# Side-chain substitutions in a minibinder against a STAS/SEC14 domain protein

The target is a STAS/SEC14 domain-containing protein from Actinomycetota.

Target sequence: MFDSINLRDEPVPDLLVVVRLGSNTLLDEHLAKSTAECHARWGIWGFSVLEVPGGDFDALARLRPIVTTRRRLLVAHGADLVASGFPLLPTLDGPHWTVTLAAPTVEVFAEVRSHFEGPIENPAWIGRPPPVA

Starting binder sequence: MDEIVELIEKLAEKSKNPNTAWNFLAYFYPRLSGKLKEAREKAKELLEKLSQYIDEDEDDEYEEDEDDEEVDEIATRLNSLIDELDSQ

The two are predicted to dock like this:
């Protein structure tokens, strides 16, 4: 029995920009793990992404402070994902979305990965400052 | 104010990756001033302790699907408490 998926009442915005944290987090081994965990939880194949509200990476970091700890991001347009057969579900709390896949196969992984650009340097990353005094 | 010290300690403990723990503490450290001296001293202690385990090449290898939700909730609570004190 799967957990209830509690979708927010939130349609996909026209200008939805999403990020995946980390430069290697869409490799086949990562996607295989993420889709298996998503399927075990909700009975769907998918992986987590975060919405960049209004293109404001600092706003994202305030909503999800973990973002400040990741140096690089992979970026996609939600509209491109949806148009290519990867619906986005507004899961958990905002800014979280689940990108859904038809199957957890390497062919599907390659296709969804092809819509992400980067890695880019995360504008909200705090850097590596010298040790504090 | 004891809660902020406890959350700082918990943040470092629950961050399974030393890089993540260090990065979180570095984010909060400059915001722990004034009435928050104990929390600031704890954060400084942890930053110094963790610095020997940092590997800059691992700053973007962390998997989002690990227990990050718990750690992120701790960090969000810290943000709220610090913001509340700044508004006084």
């Amino acid at each position: 029995m799967f957990d209830s998926i509690n979708l927010r009442d939130e349609p996909v915005p026209d200008l939805l920009v999403v990020v995946r944290l980390g430069s290697n987090t869409l490799l086949d081994e990562h996607l295989a793990k993420s889709t298996a965990e998503c399927h075990a939880r909700w009975g769907i194949w998918g992986f987590s992404v975060l919405e960049v509200p209004g293109g404001d990476f600092d706003a994202l970091a305030r909503l999800r402070p973990i973002v400040t700890t990741r140096r690089r991001l992979l970026v996609a347009h939600g509209a491109d994902l949806v148009a290519s057969g990867f619906p986005l579900l507004p899961t958990l709390d905002g800014p979280h979305w689940t990108v859904t896949l038809a199957a957890p196969t390497v062919e599907v992984f390659a296709e969804v990965r092809s819509h992400f650009e980067g890695p880019i340097e995360n504008p909200a990353w705090i850097g590596r400052p010298p040790p504090v005094a | 104010m004891d809660e902020i010290v406890e959350l700082i300690e918990k943040l470092a403990e629950k961050s399974k990756n030393p890089n993540t723990a260090w990065n979180f503490l570095a984010y909060f450290y400059p915001r722990l001033s004034g009435k928050l001296k104990e929390a600031r001293e704890k954060a400084k202690e942890l930053l110094e302790k963790l610095s020997q385990y940092i590997d800059e090449d691992e700053d973007d290898e962390y998997e989002e699907d690990e227990d990050d939700e718990e750690v992120d909730e701790i960090a969000t609570r810290l943000n709220s408490l610090i913001d509340e004190l700044d508004s006084q």

Every structure and binding outcome here is a prediction from modeling, not a measurement.

1. For p.Lys44Arg, predicted binding holds steady. Lys44, in the binder's third helix, only grazes target Ala133, and arginine keeps the charge without finding a lasting partner. The starting design stays.

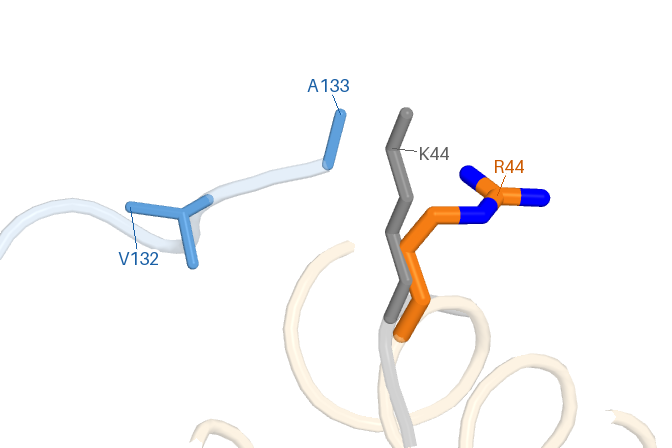
Substitution p.Lys44Arg near target Val132 and Ala133, with the old side chain gray, the new one orange and target residues blue. In every panel, a dashed line is a polar contact in that particular model; the text goes by what most predictions agree on, which may be fewer bonds.

2. If p.Ala26Pro/p.Leu47Met were made, binding would be expected to suffer. Ala26, in the second helix, brushes target Ile126, while Leu47, in the third, has no regular contact. The variant cannot be placed reliably on the target. Proline may disrupt the helix, though its effect is not separated from methionine's.

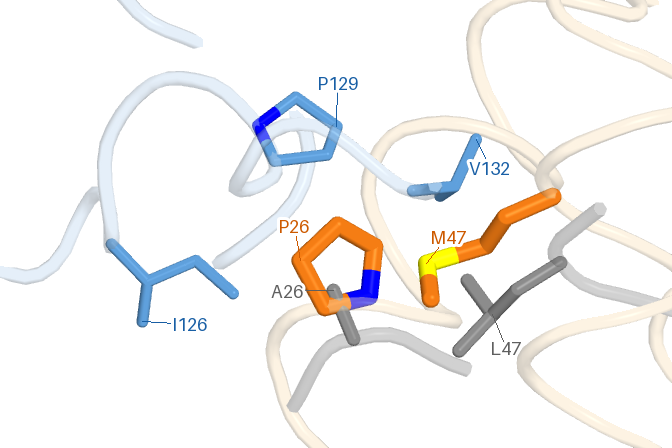
Substitutions p.Ala26Pro/p.Leu47Met with target Ile126, Pro129 and Val132.

3. Here is what p.Glu69Tyr/p.Asp72Ile/p.Thr76Tyr does in the model: it lowers affinity. All three sit in the fourth helix. Asp72 forms a salt bridge with target Arg64 and a hydrogen bond to the backbone of target Ile66, whereas isoleucine keeps only nonpolar contact with Ile66. Neither tyrosine gains a firm hold. The lost polar bonds are a plausible cause.

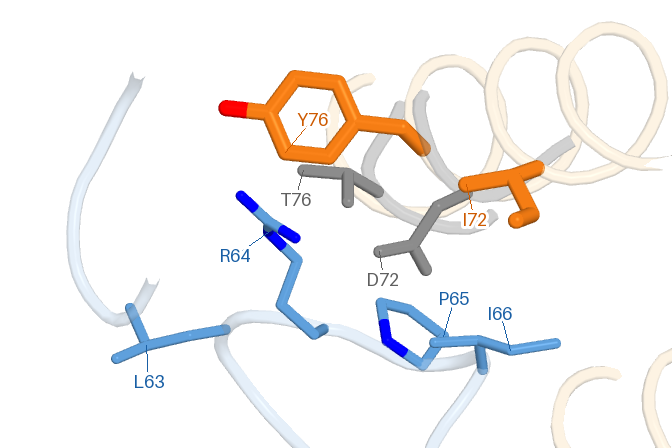
Substitutions p.Asp72Ile and p.Thr76Tyr with target Leu63, Arg64, Pro65 and Ile66.

4. With p.Asp72Leu in place, predicted binding is far weaker than for the starting design, and no dependable bound structure emerges. This time position 72 changes alone. Leucine, like isoleucine, cannot pair with target Arg64, which suggests that the site needs aspartate's charge and hydrogen bonding more than hydrophobic bulk.

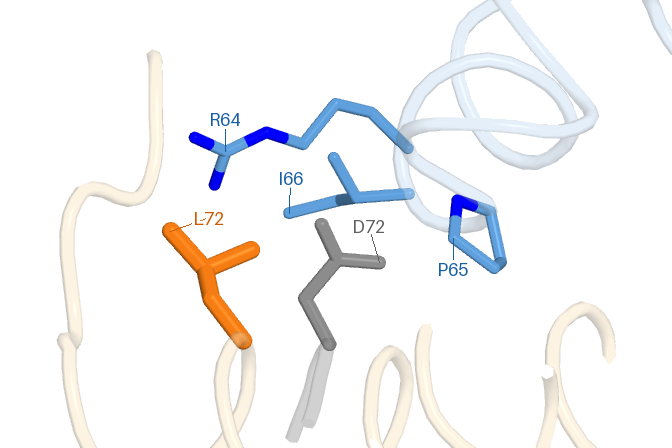
Substitution p.Asp72Leu with target Arg64, Pro65 and Ile66.

5. With p.Tyr29Pro, predicted affinity falls. Tyr29, in the second helix, rests against target Val132, and the variant's placement is uncertain. Proline removes both the aromatic ring and a backbone NH that helices use for hydrogen bonding, and either loss could matter.

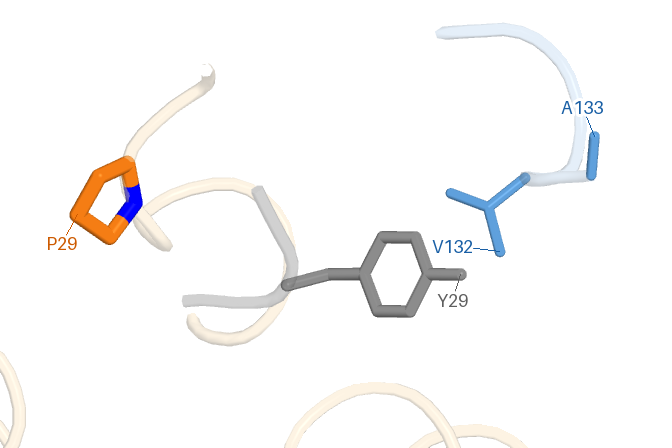
Substitution p.Tyr29Pro near target Val132 and Ala133, with the variant laid onto the earlier design's pose.

6. For p.Asp65Thr, predicted binding is stronger. Asp65, in the binder's acidic loop, lies close to the similarly charged target Glu37. Threonine makes no lasting contact in this model, so the gain probably comes from relieving repulsion. Binder Asp59 and Asp60 also add hydrogen bonds to the backbone of target Arg71 and Ser23, respectively. This variant becomes the best design so far.

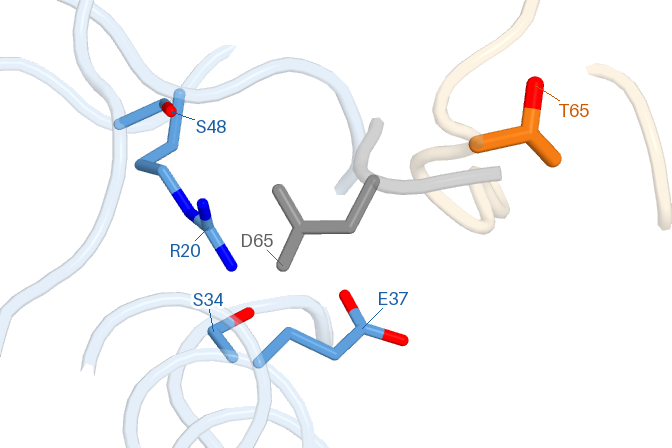
Substitution p.Asp65Thr with target Arg20, Ser34, Glu37 and Ser48.

7. If p.Phe24Leu were made, binding would be expected to change little. Phe24, in the second helix, covers target Pro65, Ile66 and Thr69, and leucine reaches the same residues. This largely nonpolar patch apparently does not require a ring. The substitution is not kept.

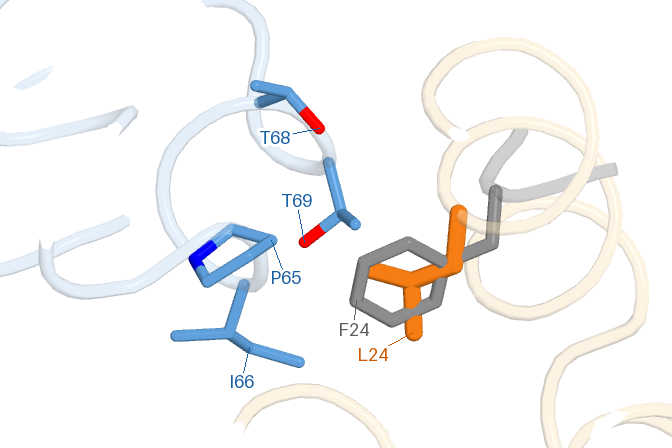
Substitution p.Phe24Leu with target Pro65, Ile66, Thr68 and Thr69.

8. Here is the predicted effect of p.Glu48Asp/p.Tyr62Phe: it lowers affinity. In the loop, Tyr62 lies against target Leu21, Ile66 and Arg70, but phenylalanine retains only Arg70. In the third helix, the shorter Asp48 loses a glancing contact with target Val132. The missing hydroxyl may help seat the ring, although neither change is tested alone.

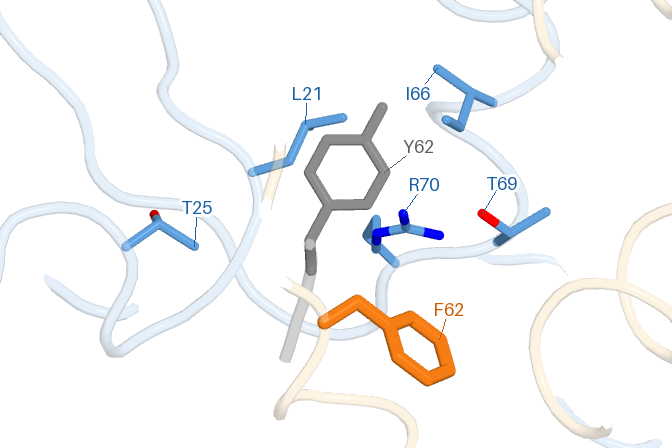
Substitution p.Tyr62Phe with target Leu21, Thr25, Ile66, Thr69 and Arg70.

9. With p.Tyr27Phe in place, predicted binding is about the same as for the best design so far. Either ring at this second-helix position leans on target Ile126, so the hydroxyl seems dispensable here. Tyr27 stays.

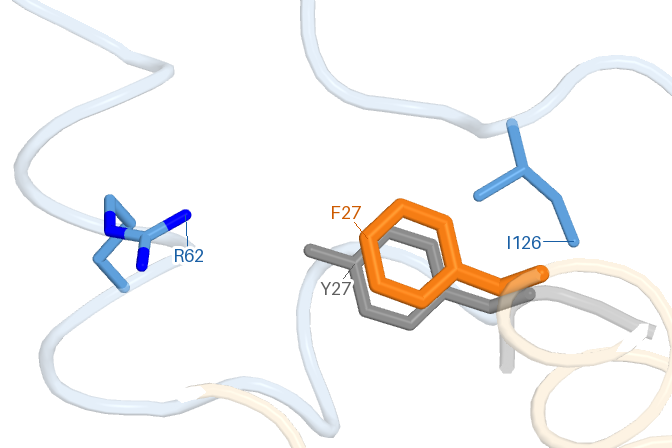
Substitution p.Tyr27Phe with target Arg62 and Ile126.

10. With p.Phe24Met/p.Lys44Ile, modeled affinity falls sharply. Methionine still meets target Pro65 and Thr69 but loses Ile66. In the best design so far, Lys44 touches target Val132 and hydrogen-bonds to the backbone of target Ala133; isoleucine cannot make that bond and only skims Val132. Either loss could contribute.

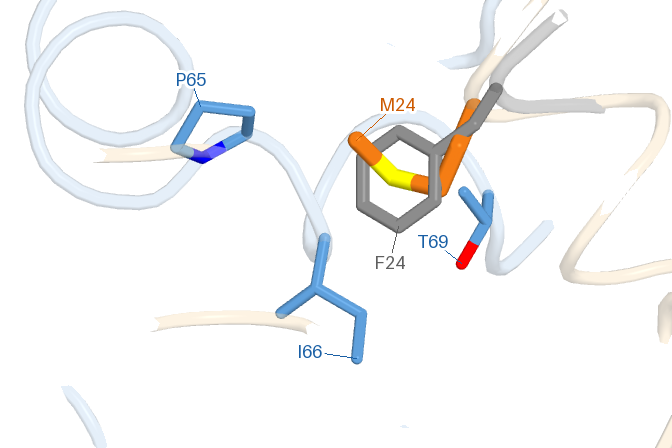
Substitution p.Phe24Met with target Pro65, Ile66 and Thr69.

11. For p.Asn23Lys/p.Phe24Met/p.Lys44Leu, predicted binding is much weaker, with no trustworthy model of the complex. Besides changing positions 24 and 44 again, this variant removes Asn23, which hydrogen-bonds from the second helix to target Arg128 and the backbone of target Thr69. Lysine would put a positive charge near that arginine, but its share of the loss is unknown.

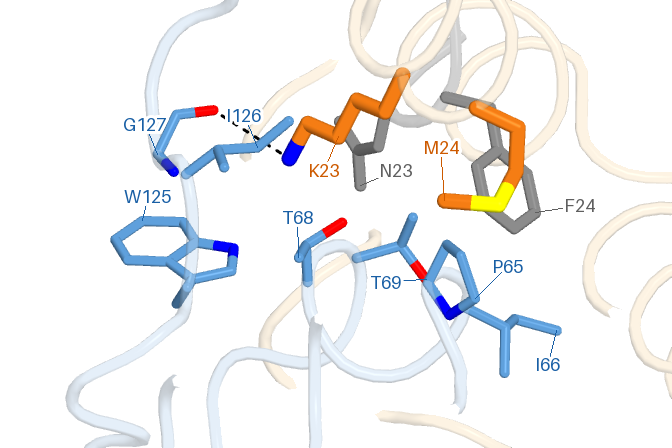
Substitutions p.Asn23Lys/p.Phe24Met with target Pro65, Ile66, Thr68, Thr69, Trp125, Ile126 and Gly127.

12. If p.Asp67Glu/p.Glu69Tyr/p.Asn79Ser were made, binding would be expected to improve. Along the fourth helix, Glu69 hardly reaches target Leu92, whereas Tyr69 nestles against target Ser48, Leu50, Ile66 and His96. Ser79 replaces asparagine's packing against target Arg62 with a hydrogen bond to its backbone, and position 67 remains unengaged. Tyrosine's new contacts are an appealing explanation, but its effect is not isolated, and it found no such site in variant 3, which lacked Asp72. All three substitutions enter the best design so far.

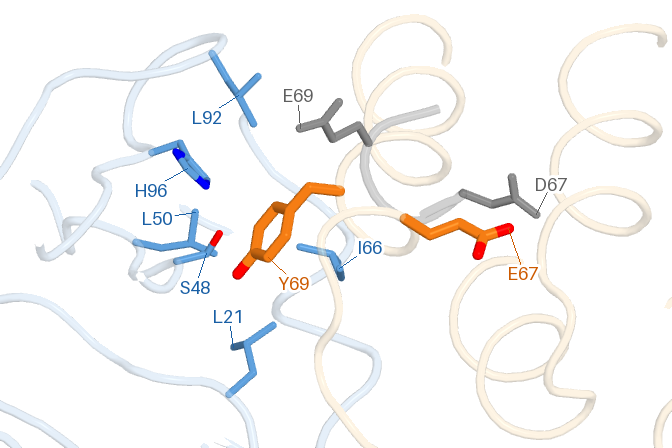
Substitutions p.Glu69Tyr and p.Asp67Glu with target Leu21, Ser48, Leu50, Ile66, Leu92 and His96, with the old binder laid onto the new pose.

13. Here is what p.Asp59Ala/p.Asp83Pro does: it greatly lowers predicted affinity. Loop residue Asp59 forms a salt bridge with target Arg128, lies against target Trp125 and shares a backbone hydrogen bond with target Arg71; alanine keeps only faint contacts. Asp83 pairs with target Arg62, while proline loses that partner and may distort the fourth helix. Both substitutions remove an acid facing an arginine, so neither can be singled out.

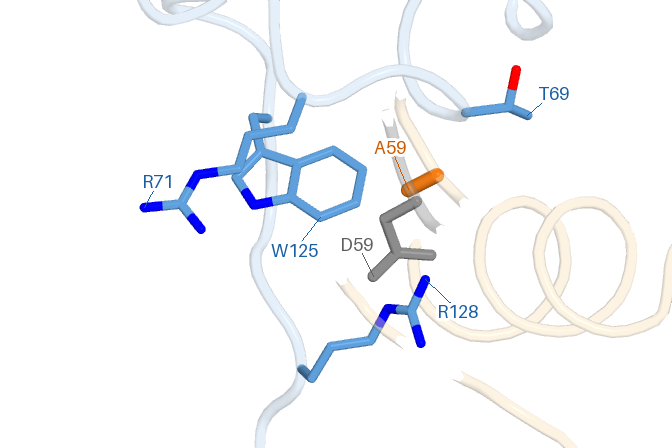
Substitution p.Asp59Ala with target Thr69, Arg71, Trp125 and Arg128.

14. With p.Phe24Ala/p.Tyr29Met/p.Asp60Asn in place, predicted binding is far weaker than for the best design so far, and the binding geometry is uncertain. The variant removes the rings that meet the target's Pro65 patch and Val132. It also neutralizes loop residue Asp60, which hydrogen-bonds to target Ser23 and forms a salt bridge with target Arg72. Any of these losses could be responsible.

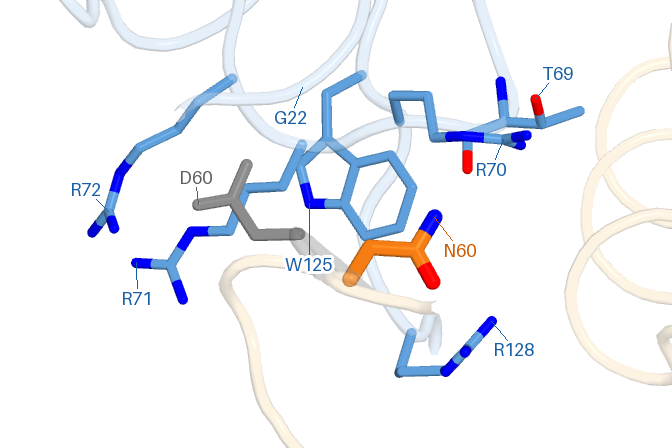
Substitution p.Asp60Asn with target Gly22, Thr69, Arg70, Arg71, Arg72, Trp125 and Arg128, with the variant laid onto the earlier design's pose.

15. With p.Thr65Asn, predicted affinity stays about where it was. Thr65 by now rests against target Glu37, while asparagine only brushes it and target Lys33. Both side chains are neutral, supporting the idea that removing the negative charge is what matters here. Thr65 is retained.

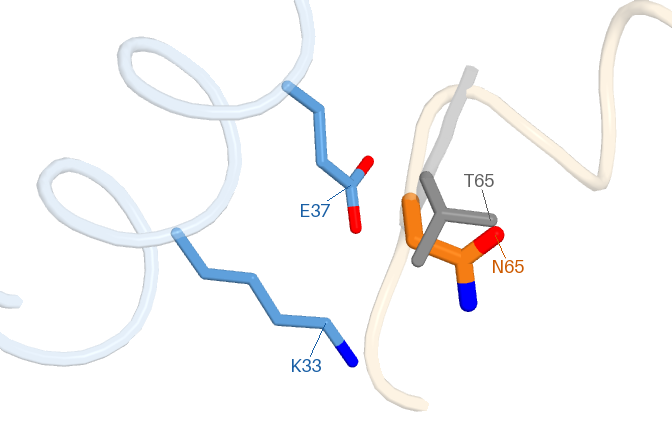
Substitution p.Thr65Asn with target Lys33 and Glu37.

16. For p.Phe24Tyr/p.Glu61Asp, predicted binding is stronger. Tyrosine keeps phenylalanine's contacts with target Pro65, Ile66 and Thr69, and in the loop Asp61 just reaches target Asn24, where glutamate had no partner. Binder Tyr62 gains a hydrogen bond to target Arg70, and binder Asn23 shifts its backbone partner from target Thr69 to Thr68. These small changes do not clearly explain the gain or show which substitution supplies it. Both are carried forward.

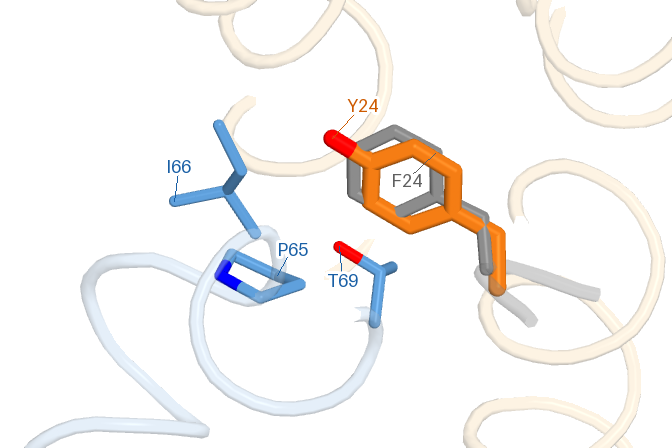
Substitution p.Phe24Tyr with target Pro65, Ile66 and Thr69.

17. If p.Glu64Ile were made, binding would be expected to weaken severely. Loop residue Glu64 forms a salt bridge with target Arg20. Isoleucine instead settles against target Leu21 and Leu50, and binder Tyr62 loses its hydrogen bond to target Arg70. The new hydrophobic contacts apparently cannot repay the lost polar ones.

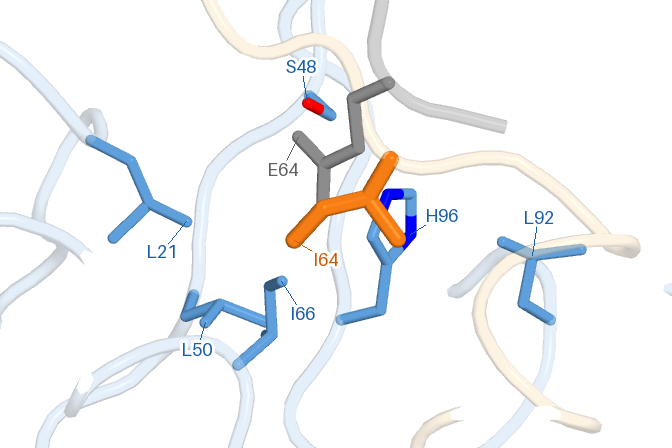
Substitution p.Glu64Ile with target Leu21, Ser48, Leu50, Ile66, Leu92 and His96, with the old binder laid onto the new pose.

18. Here is the modeled effect of p.Thr76Val: it leaves affinity essentially unchanged. In the fourth helix, Thr76 hydrogen-bonds to target Arg64 and the backbone of target Leu63. Valine, similar in shape, simply rests against Arg64, so those bonds seem to add little net benefit. Thr76 stays.

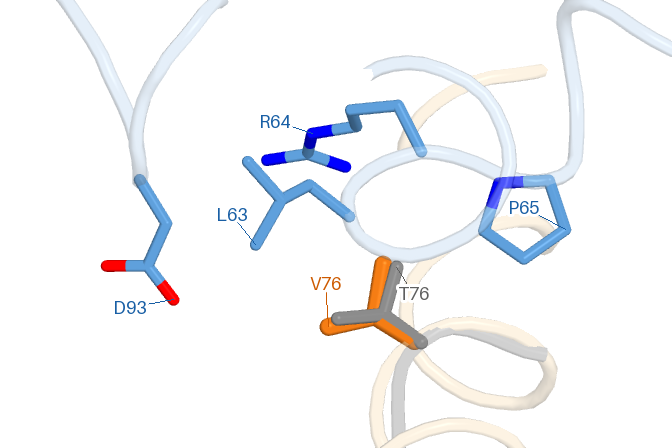
Substitution p.Thr76Val with target Leu63, Arg64, Pro65 and Asp93.

The best design overall is variant 16, which carries p.Phe24Tyr/p.Glu61Asp/p.Asp65Thr/p.Asp67Glu/p.Glu69Tyr/p.Asn79Ser. It is predicted to bind far better than the starting design, with a confidently modeled interface.

Final binder sequence: MDEIVELIEKLAEKSKNPNTAWNYLAYFYPRLSGKLKEAREKAKELLEKLSQYIDEDEDDDYEETEEDYEVDEIATRLSSLIDELDSQ

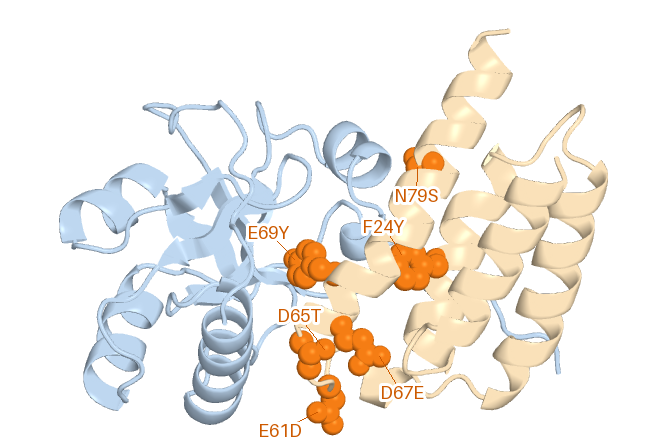
The final complex, with the target pale blue, the binder pale orange and side chains that differ from the start as orange spheres.

Against this target, the predictions favor acidic side chains facing its arginines. Single substitutions make the clearest case for binder Asp72 at target Arg64 and binder Glu64 at target Arg20. Combined substitutions suggest also keeping Asp59, Asp60 and Asp83, opposite target Arg128, Arg72 and Arg62. Binder position 65, beside target Glu37, does better neutral.

Around these charges, the models favor tyrosine, phenylalanine or leucine at binder position 24, over target Pro65 and Ile66, and accept either aromatic ring tried at position 27. With less certainty, they favor binder Tyr69 against target Leu50 and His96, Tyr62 at target Arg70, and hydrogen bonding from binder Asn23 and Ser79. They disfavor prolines in the binder's helices, a negative charge at position 65, and trading the salt bridges at positions 64 and 72 for hydrophobic contact.